Nanobody recognition of an AraC family transcriptional regulator

A valine near the C-terminus of the target is the most distinctive residue of this site, a small nonpolar knob surrounded by aromatic side chains of the starting nanobody. The target is an AraC family transcriptional regulator from Methylobacterium, possibly a single domain of it. All structures and binding effects here are computed, and no binder has been made or tested.

Target sequence: MSDYIWERRLLRAGHQLSNIEHGHLPIGTVAYSCGFSSQAHFSRRFKAHHGMTPSEFRQAALEVAR

Starting nanobody sequence: QVQLVESGGGLVQAGGSLRLSCAASGITFRIFFLGWYRQAPGKERELVAGILVVIGTLYYADSVKGRFTISRDNAKNTVYLQMNSLKPEDTAVYYCAAYLRSPSSPFYWGQGTQVTVSS

Backbone model:
């Protein structure tokens, strides 16, 4: 699999998780909307790329926006 | 020790401009967010502008959109707030803040710099 495709999907996921209007969406929903077929795979790739789990990333984005 | 040092505050006439700077040092974890908050007397602190460093997203409060610009000098670990078309309601103490990718104490704050806009 091209690392370029995964990097763009993970960037899109980061943008969705940081959008406070999307804070109600389950992590799995974000994963599937960004082209991942598995939440476990998504979380692993997301943490490897962004240095935080999807849940940690979302929580941090909400805290800085307050 | 993480330190954030603000500069550039002062007294300015309505319609004028100021540029705030925030120099960060002692960073031991990756930065998630850098930004500016402000607090006027008797009011709650509010986010003014910020950068989600990990993905490059910029935030602006509605009250400052089109007038304020946040930017970052990657080489110097410095964040700037260019404030144009200042209004008396922009009068506040402005705080630089950093949110680090750290599990125990993620927020770090500067001492604040006073911005006073006279009519």
């Amino acid at each position: 699999m091209s690392d370029y495709i995964w990097e763009r999907r993970l960037l899109r996921a980061g943008h969705q998780l940081s959008n406070i209007e999307h804070g109600h969406l389950p992590i799995g929903t974000v994963a599937y909307s960004c082209g991942f077929s598995s939440q476990a795979h998504f979380s692993r790739r997301f943490k490897a790329h962004h240095g935080m789990t999807p849940s940690e990333f979302r929580q941090a984005a909400l805290e800085v926006a307050r | 020790q993480v330190q954030l040092v603000e500069s550039g505050g002062g007294l300015v006439q309505a319609g004028g401009s100021l540029r705030l700077s925030c120099a960060a040092s002692g960073i031991t974890f990756r930065i998630f967010f850098l930004g500016w908050y402000r607090q006027a007397p008797g009011k709650e602190r509010e986010l003014v502008a910020g950068i989600l460093v990990v993905i490059g997203t910029l935030y602006y409060a509605d009250s400052v959109k089109g007038r304020f610009t946040i930017s970052r000098d990657n080489a110097k670990n410095t964040v700037y707030l260019q404030m144009n078309s200042l209004k008396p309601e922009d009068t506040a103490v402005y705080y630089c803040a950093a949110y680090l990718r750290s599990p125990s104490s993620p927020f770090y704050w500067g001492q604040g710099t006073q911005v006073t806009v006279s009519s």

Numbering is sequential along each chain and follows no antibody scheme. The knob, target Val64, meets binder Phe32 and Phe33 in CDR1 and Tyr99 and Phe107 in CDR3, while framework Tyr37 hydrogen bonds to its backbone. CDR2 covers a neighboring patch around target His15 and Phe57. Each round alters the binder and is compared with the parent sequence, the best design so far.

Round 1 combines Phe32 to Tyr, Phe33 to Asp, Tyr59 to Phe and Tyr99 to His, and is predicted to weaken binding greatly. No reliable complex emerges. In the parent, Phe32 rests against target Met52, Phe57, Ala60, Ala61 and Val64. Added polarity around this nonpolar surface may be costly, but no single change can be blamed.

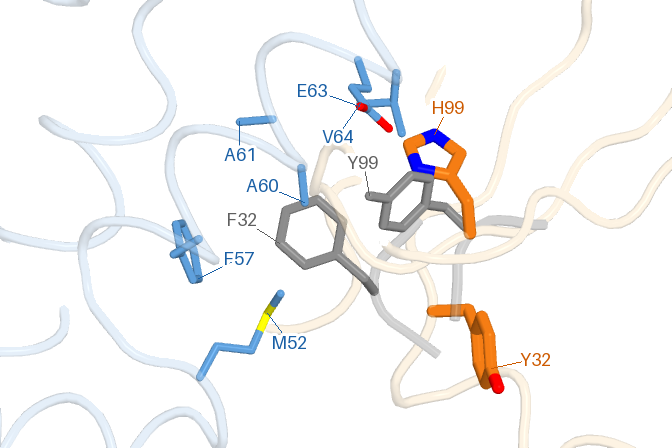
Phe32 to Tyr and Tyr99 to His, overlaid on the parent pose near target Met52, Phe57 and Val64, with old side chains gray, new ones orange and target residues blue. The close-ups each come from a single predicted structure, whose polar contacts are dashed; only those that persist from model to model count as bonds in the text.

Round 2 changes Val54 to Ser in CDR2, and predicted binding is much weaker. Valine lies against target Phe57, whereas the variant has no dependable placement. In this parent, that nonpolar contact appears hard to spare.

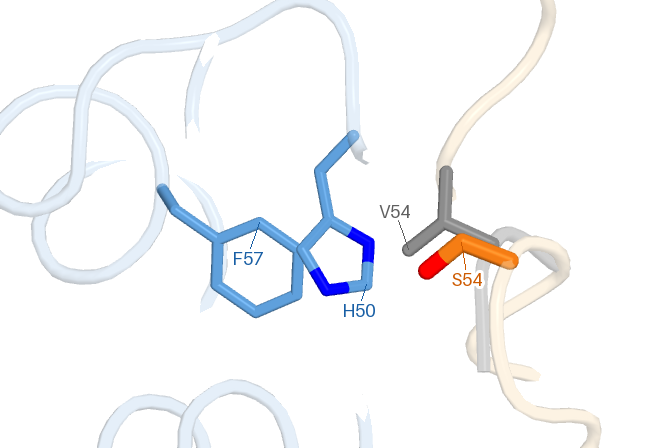
Val54 to Ser, overlaid on the parent pose beside target His50 and Phe57.

In round 3, Phe33 to His is computed to be strongly unfavorable. The binding geometry becomes uncertain, possibly because the smaller, more polar ring covers target Val64 poorly.

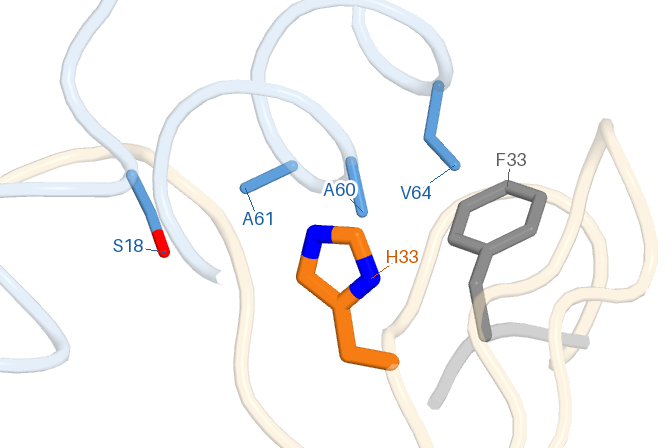
Phe33 to His near target Ala60, Ala61 and Val64.

Round 4, with Ile55 to Val, Tyr99 to Arg, Arg101 to Lys and Phe107 to Leu, is predicted to bind far worse. The model cannot place it with confidence. Two aromatic rings leave target Val64 at once, a plausible cause that cannot be separated from the other changes.

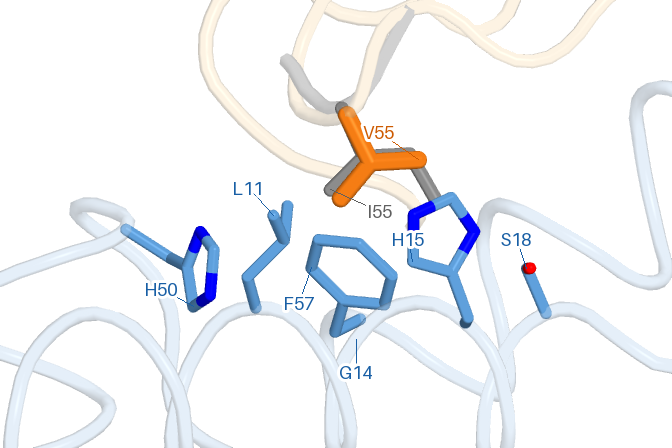
Ile55 to Val, overlaid on the parent pose near target Leu11, Gly14, His15 and Phe57.

Round 5 introduces Phe32 to Ser, Tyr99 to Gly, Arg101 to Lys and Phe107 to Asn, and predicted binding is again much weaker. No settled complex results. Trading three rings for small or polar residues probably strips the cover from the target helix carrying Ala60 and Val64.

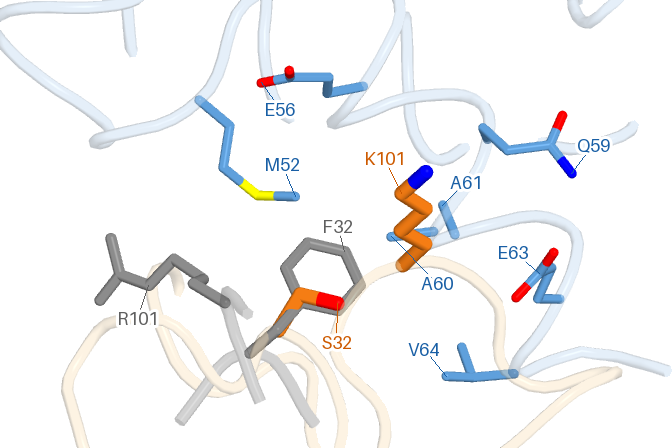
Phe32 to Ser and Arg101 to Lys, overlaid on the parent pose near target Met52, Ala60 and Val64.

Phe107 to His, alone in round 6, is predicted to weaken binding. The parent's ring lies across target Glu63 and Val64, and the variant's position is uncertain. Aromatic character alone seems insufficient here, with a larger, less polar ring preferred.

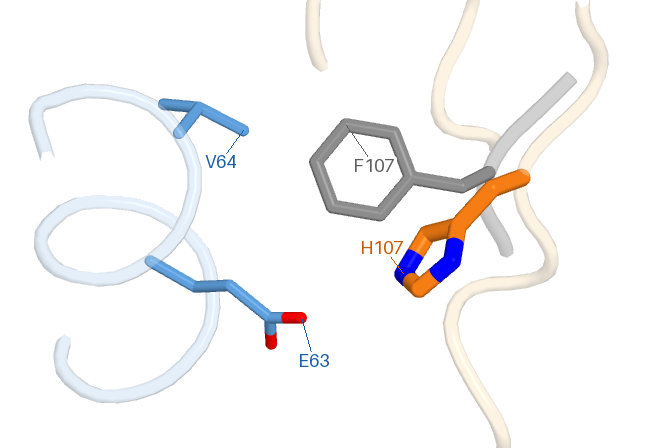
Phe107 to His beside target Glu63 and Val64.

Round 7 changes Pro103 to Arg in CDR3 and is computed to be favorable. Neither residue touches the target consistently, so contacts do not explain the gain. Arg103 enters the parent sequence.

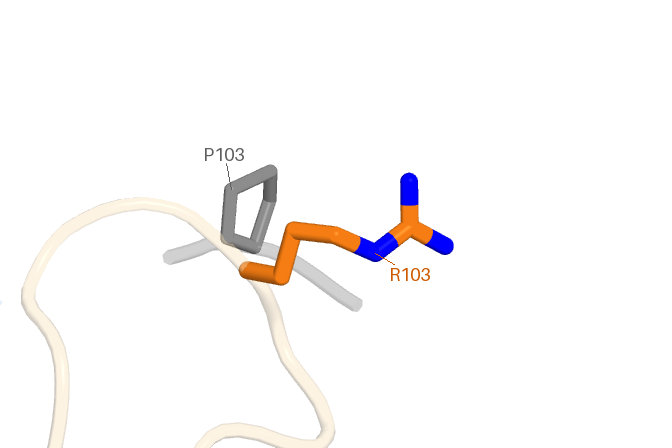
Pro103 to Arg, with no target residue near enough to draw.

Round 8 pairs Val54 to Thr with Tyr99 to Arg, and the variant is predicted to bind worse. Thr54 only grazes target His50 and Phe57, which valine contacts in this parent. Arg99 keeps target Ala60 and replaces tyrosine's hydrogen bond to Glu63 with a salt bridge, but loses Val64. Binder Arg103 gains a salt bridge to target Glu56, while binder Arg101 and Phe107 lose contact with Met52 and Glu63, respectively. The new charge pairs apparently do not repay the lost packing.

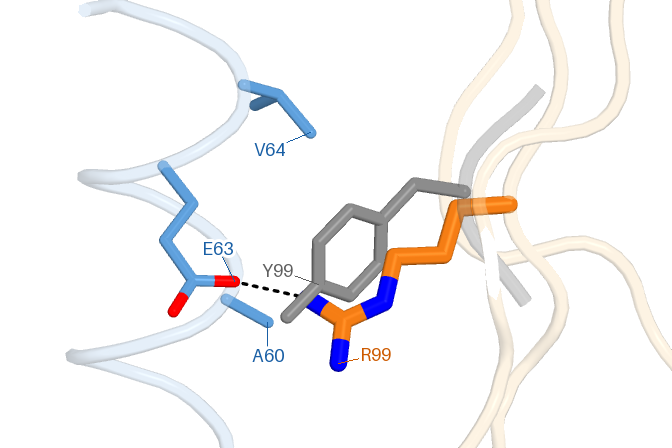
Tyr99 to Arg near target Ala60, Glu63 and Val64.

Round 9 tests Tyr99 to Arg by itself, and predicted binding is weaker. Arginine retains target Ala60 but neither Glu63 nor Val64. Losing those contacts likely outweighs a new one between binder Arg103 and target Glu56.

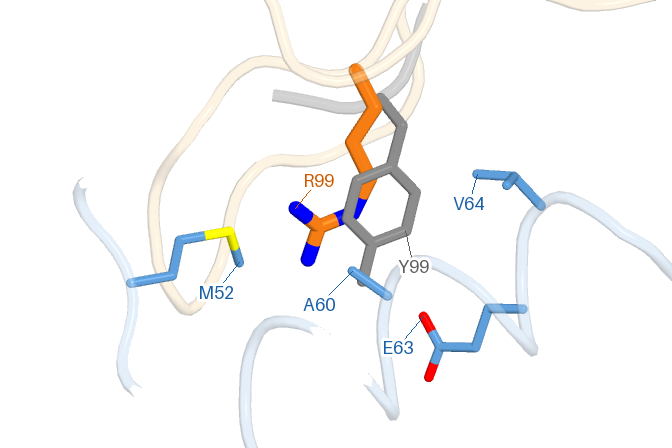
Tyr99 to Arg near target Met52, Ala60, Glu63 and Val64.

In round 10, Leu52 to Val with Ile55 to Thr is computed to be highly unfavorable. No trustworthy complex forms. In the parent, Leu52 only brushes target Ser18, whereas Ile55 sits among Leu11, Gly14, His15 and Phe57. A hydroxyl in that largely nonpolar patch is a likely liability, although it is not tested alone.

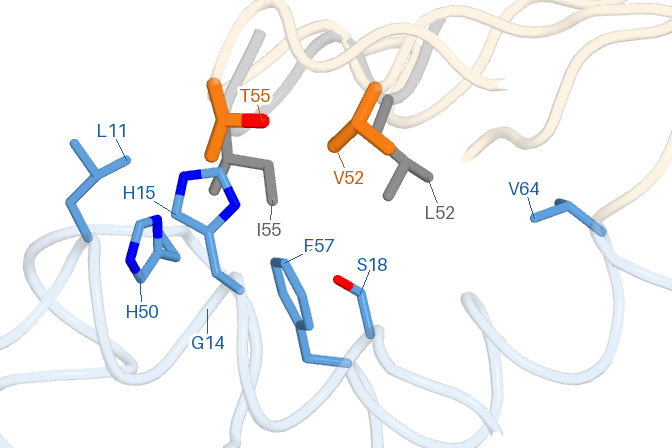
Ile55 to Thr and Leu52 to Val, overlaid on the parent pose near target Leu11, His15, Ser18 and Phe57.

Round 11 makes the changes Phe32 to Leu, Phe33 to His, Arg101 to Glu and Pro106 to Ala, and is predicted to bind much worse. Its placement is unresolved. His33 is already costly alone, and glutamate cannot donate the hydrogen bond that Arg101 gives to the backbone of target His50.

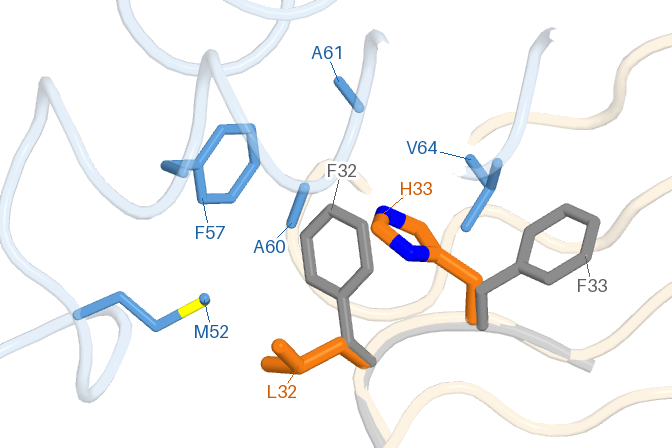
Phe32 to Leu and Phe33 to His, overlaid on the parent pose near target Phe57, Ala61 and Val64.

Phe33 to Ile, in round 12, is predicted to weaken binding sharply. The complex is again poorly defined. Since both isoleucine and histidine fall short, target Val64 appears to need a partner here that is broad as well as nonpolar.

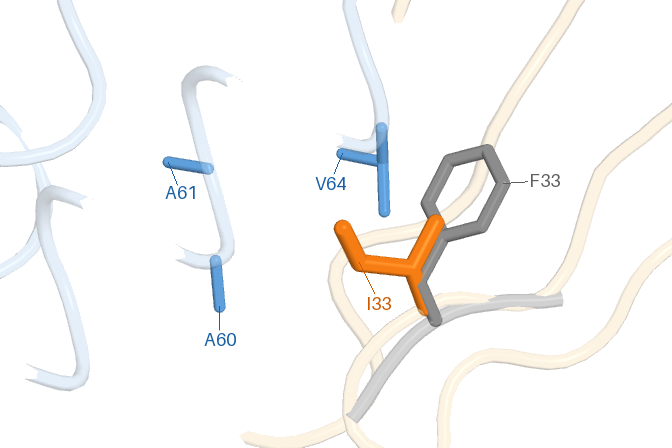
Phe33 to Ile, overlaid on the parent pose near target Ala60, Ala61 and Val64.

Round 13 combines Ile55 to Val with Arg101 to Lys, and predicted binding is stronger. Val55 keeps isoleucine's contacts and adds a hydrogen bond from its backbone to target His15. Lys101 preserves the bond to the target His50 backbone and the contact with Met52. Binder Leu52 and Thr57 now engage target Ser18, Thr57 with a hydrogen bond, while binder Val54 leaves His50. The shorter valine may let CDR2 settle closer, but the credit belongs to the pair, and both are carried forward. Their presence in round 4 suggests that its loss involves the other two changes.

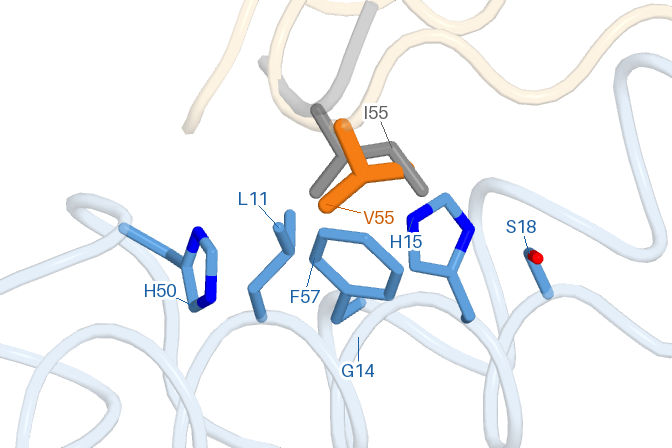
Ile55 to Val among target Leu11, Gly14, His15, Ser18 and Phe57.

Round 14 brings Leu52 to Ile, Val54 to Ser, Tyr99 to Arg and Ser105 to Lys, and is predicted to strengthen binding. Position 52 shifts from target Ser18 to Phe57 and Ala61. Ser54 gives up Phe57 and hydrogen bonds to target His50. Arg99 forms a salt bridge with target Glu63 while keeping Ala60 and Val64, and Lys105, like the serine it replaces, makes no lasting contact. Ser54 and Arg99 are each unfavorable alone in earlier parents, so context matters: Ile52 may take over the covering of Phe57, freeing position 54 for a polar role. All four changes join the parent sequence.

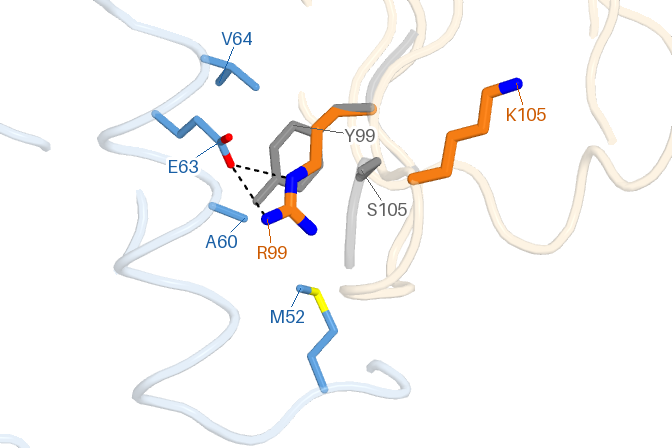
Tyr99 to Arg and Ser105 to Lys, with target Met52, Ala60, Glu63 and Val64.

Round 15, with Thr28 to Val, Ile52 to Leu, Lys101 to Arg and Phe107 to His, is computed to be strongly unfavorable. Leu52 loses target Phe57, and His107 loses Glu63 and only skims Val64. Arg101 keeps target Met52 but lacks the His50 backbone bond that it makes in earlier designs. Position 28 stays clear of the target. These losses probably add up, and their shares are unknown.

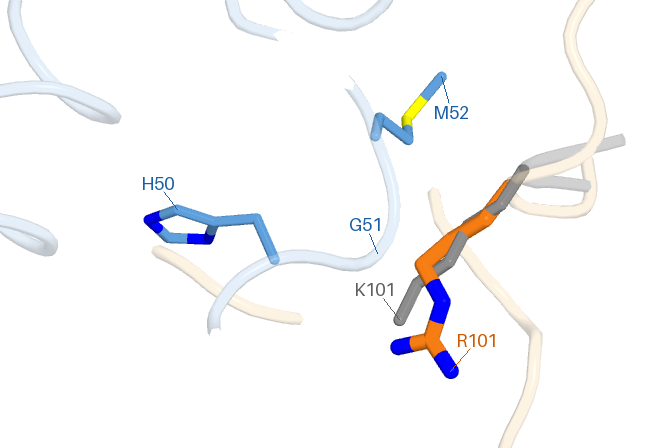
Lys101 to Arg near target His50, Gly51 and Met52.

With Leu34 to Met and Phe107 to Gly, the round 16 variant is predicted to bind worse. Neither residue at position 34 contacts the target steadily. Glycine abandons target Glu63 and Val64, and binder Tyr37 loses its hydrogen bond to the Val64 backbone, suggesting that the ring helps hold this helix in place.

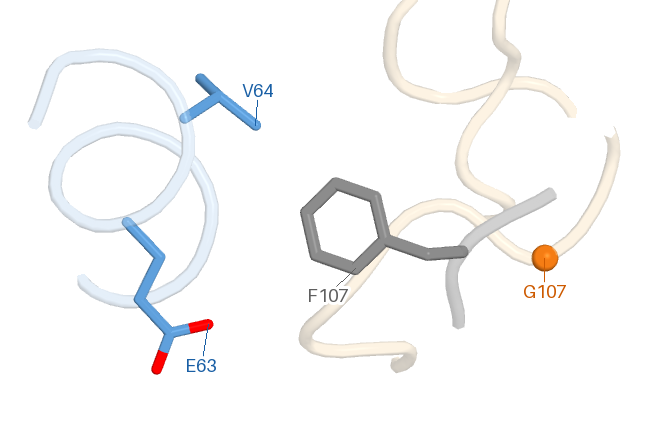
Phe107 to Gly beside target Glu63 and Val64.

The best design overall comes from round 14. It carries Ile52, Ser54, Val55, Arg99, Lys101, Arg103 and Lys105, has a confidently modelled interface, and is predicted to bind far better than the starting nanobody.

Final nanobody sequence: QVQLVESGGGLVQAGGSLRLSCAASGITFRIFFLGWYRQAPGKERELVAGIIVSVGTLYYADSVKGRFTISRDNAKNTVYLQMNSLKPEDTAVYYCAARLKSRSKPFYWGQGTQVTVSS

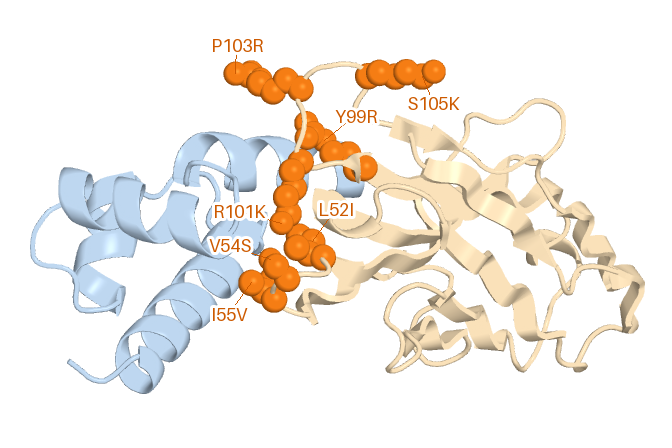
The final complex, with the target pale blue, the binder pale orange and side chains that differ from the start as orange spheres.

The predictions favor a nonpolar core against the target helix running from Phe57 to Val64. It consists of binder Phe33 and Phe107 at Val64, with Phe32 over Met52, Phe57, Ala60 and Ala61, although Phe32 is never varied alone. In CDR2 they favor branched nonpolar side chains, Ile52 against target Phe57 and Val55 near Leu11 and His15. Polar binder residues ring this core: Tyr37 bonds to the Val64 backbone, Thr57 to His15 and Ser18, and Lys101 to the His50 backbone. Ser54 and Arg99 are favored only in the final combination, where Ile52 covers Phe57 and Arg99 reaches Glu63 without releasing Val64. The predictions argue against shrinking the phenylalanines, making them polar, or buying a salt bridge at the expense of nonpolar contact.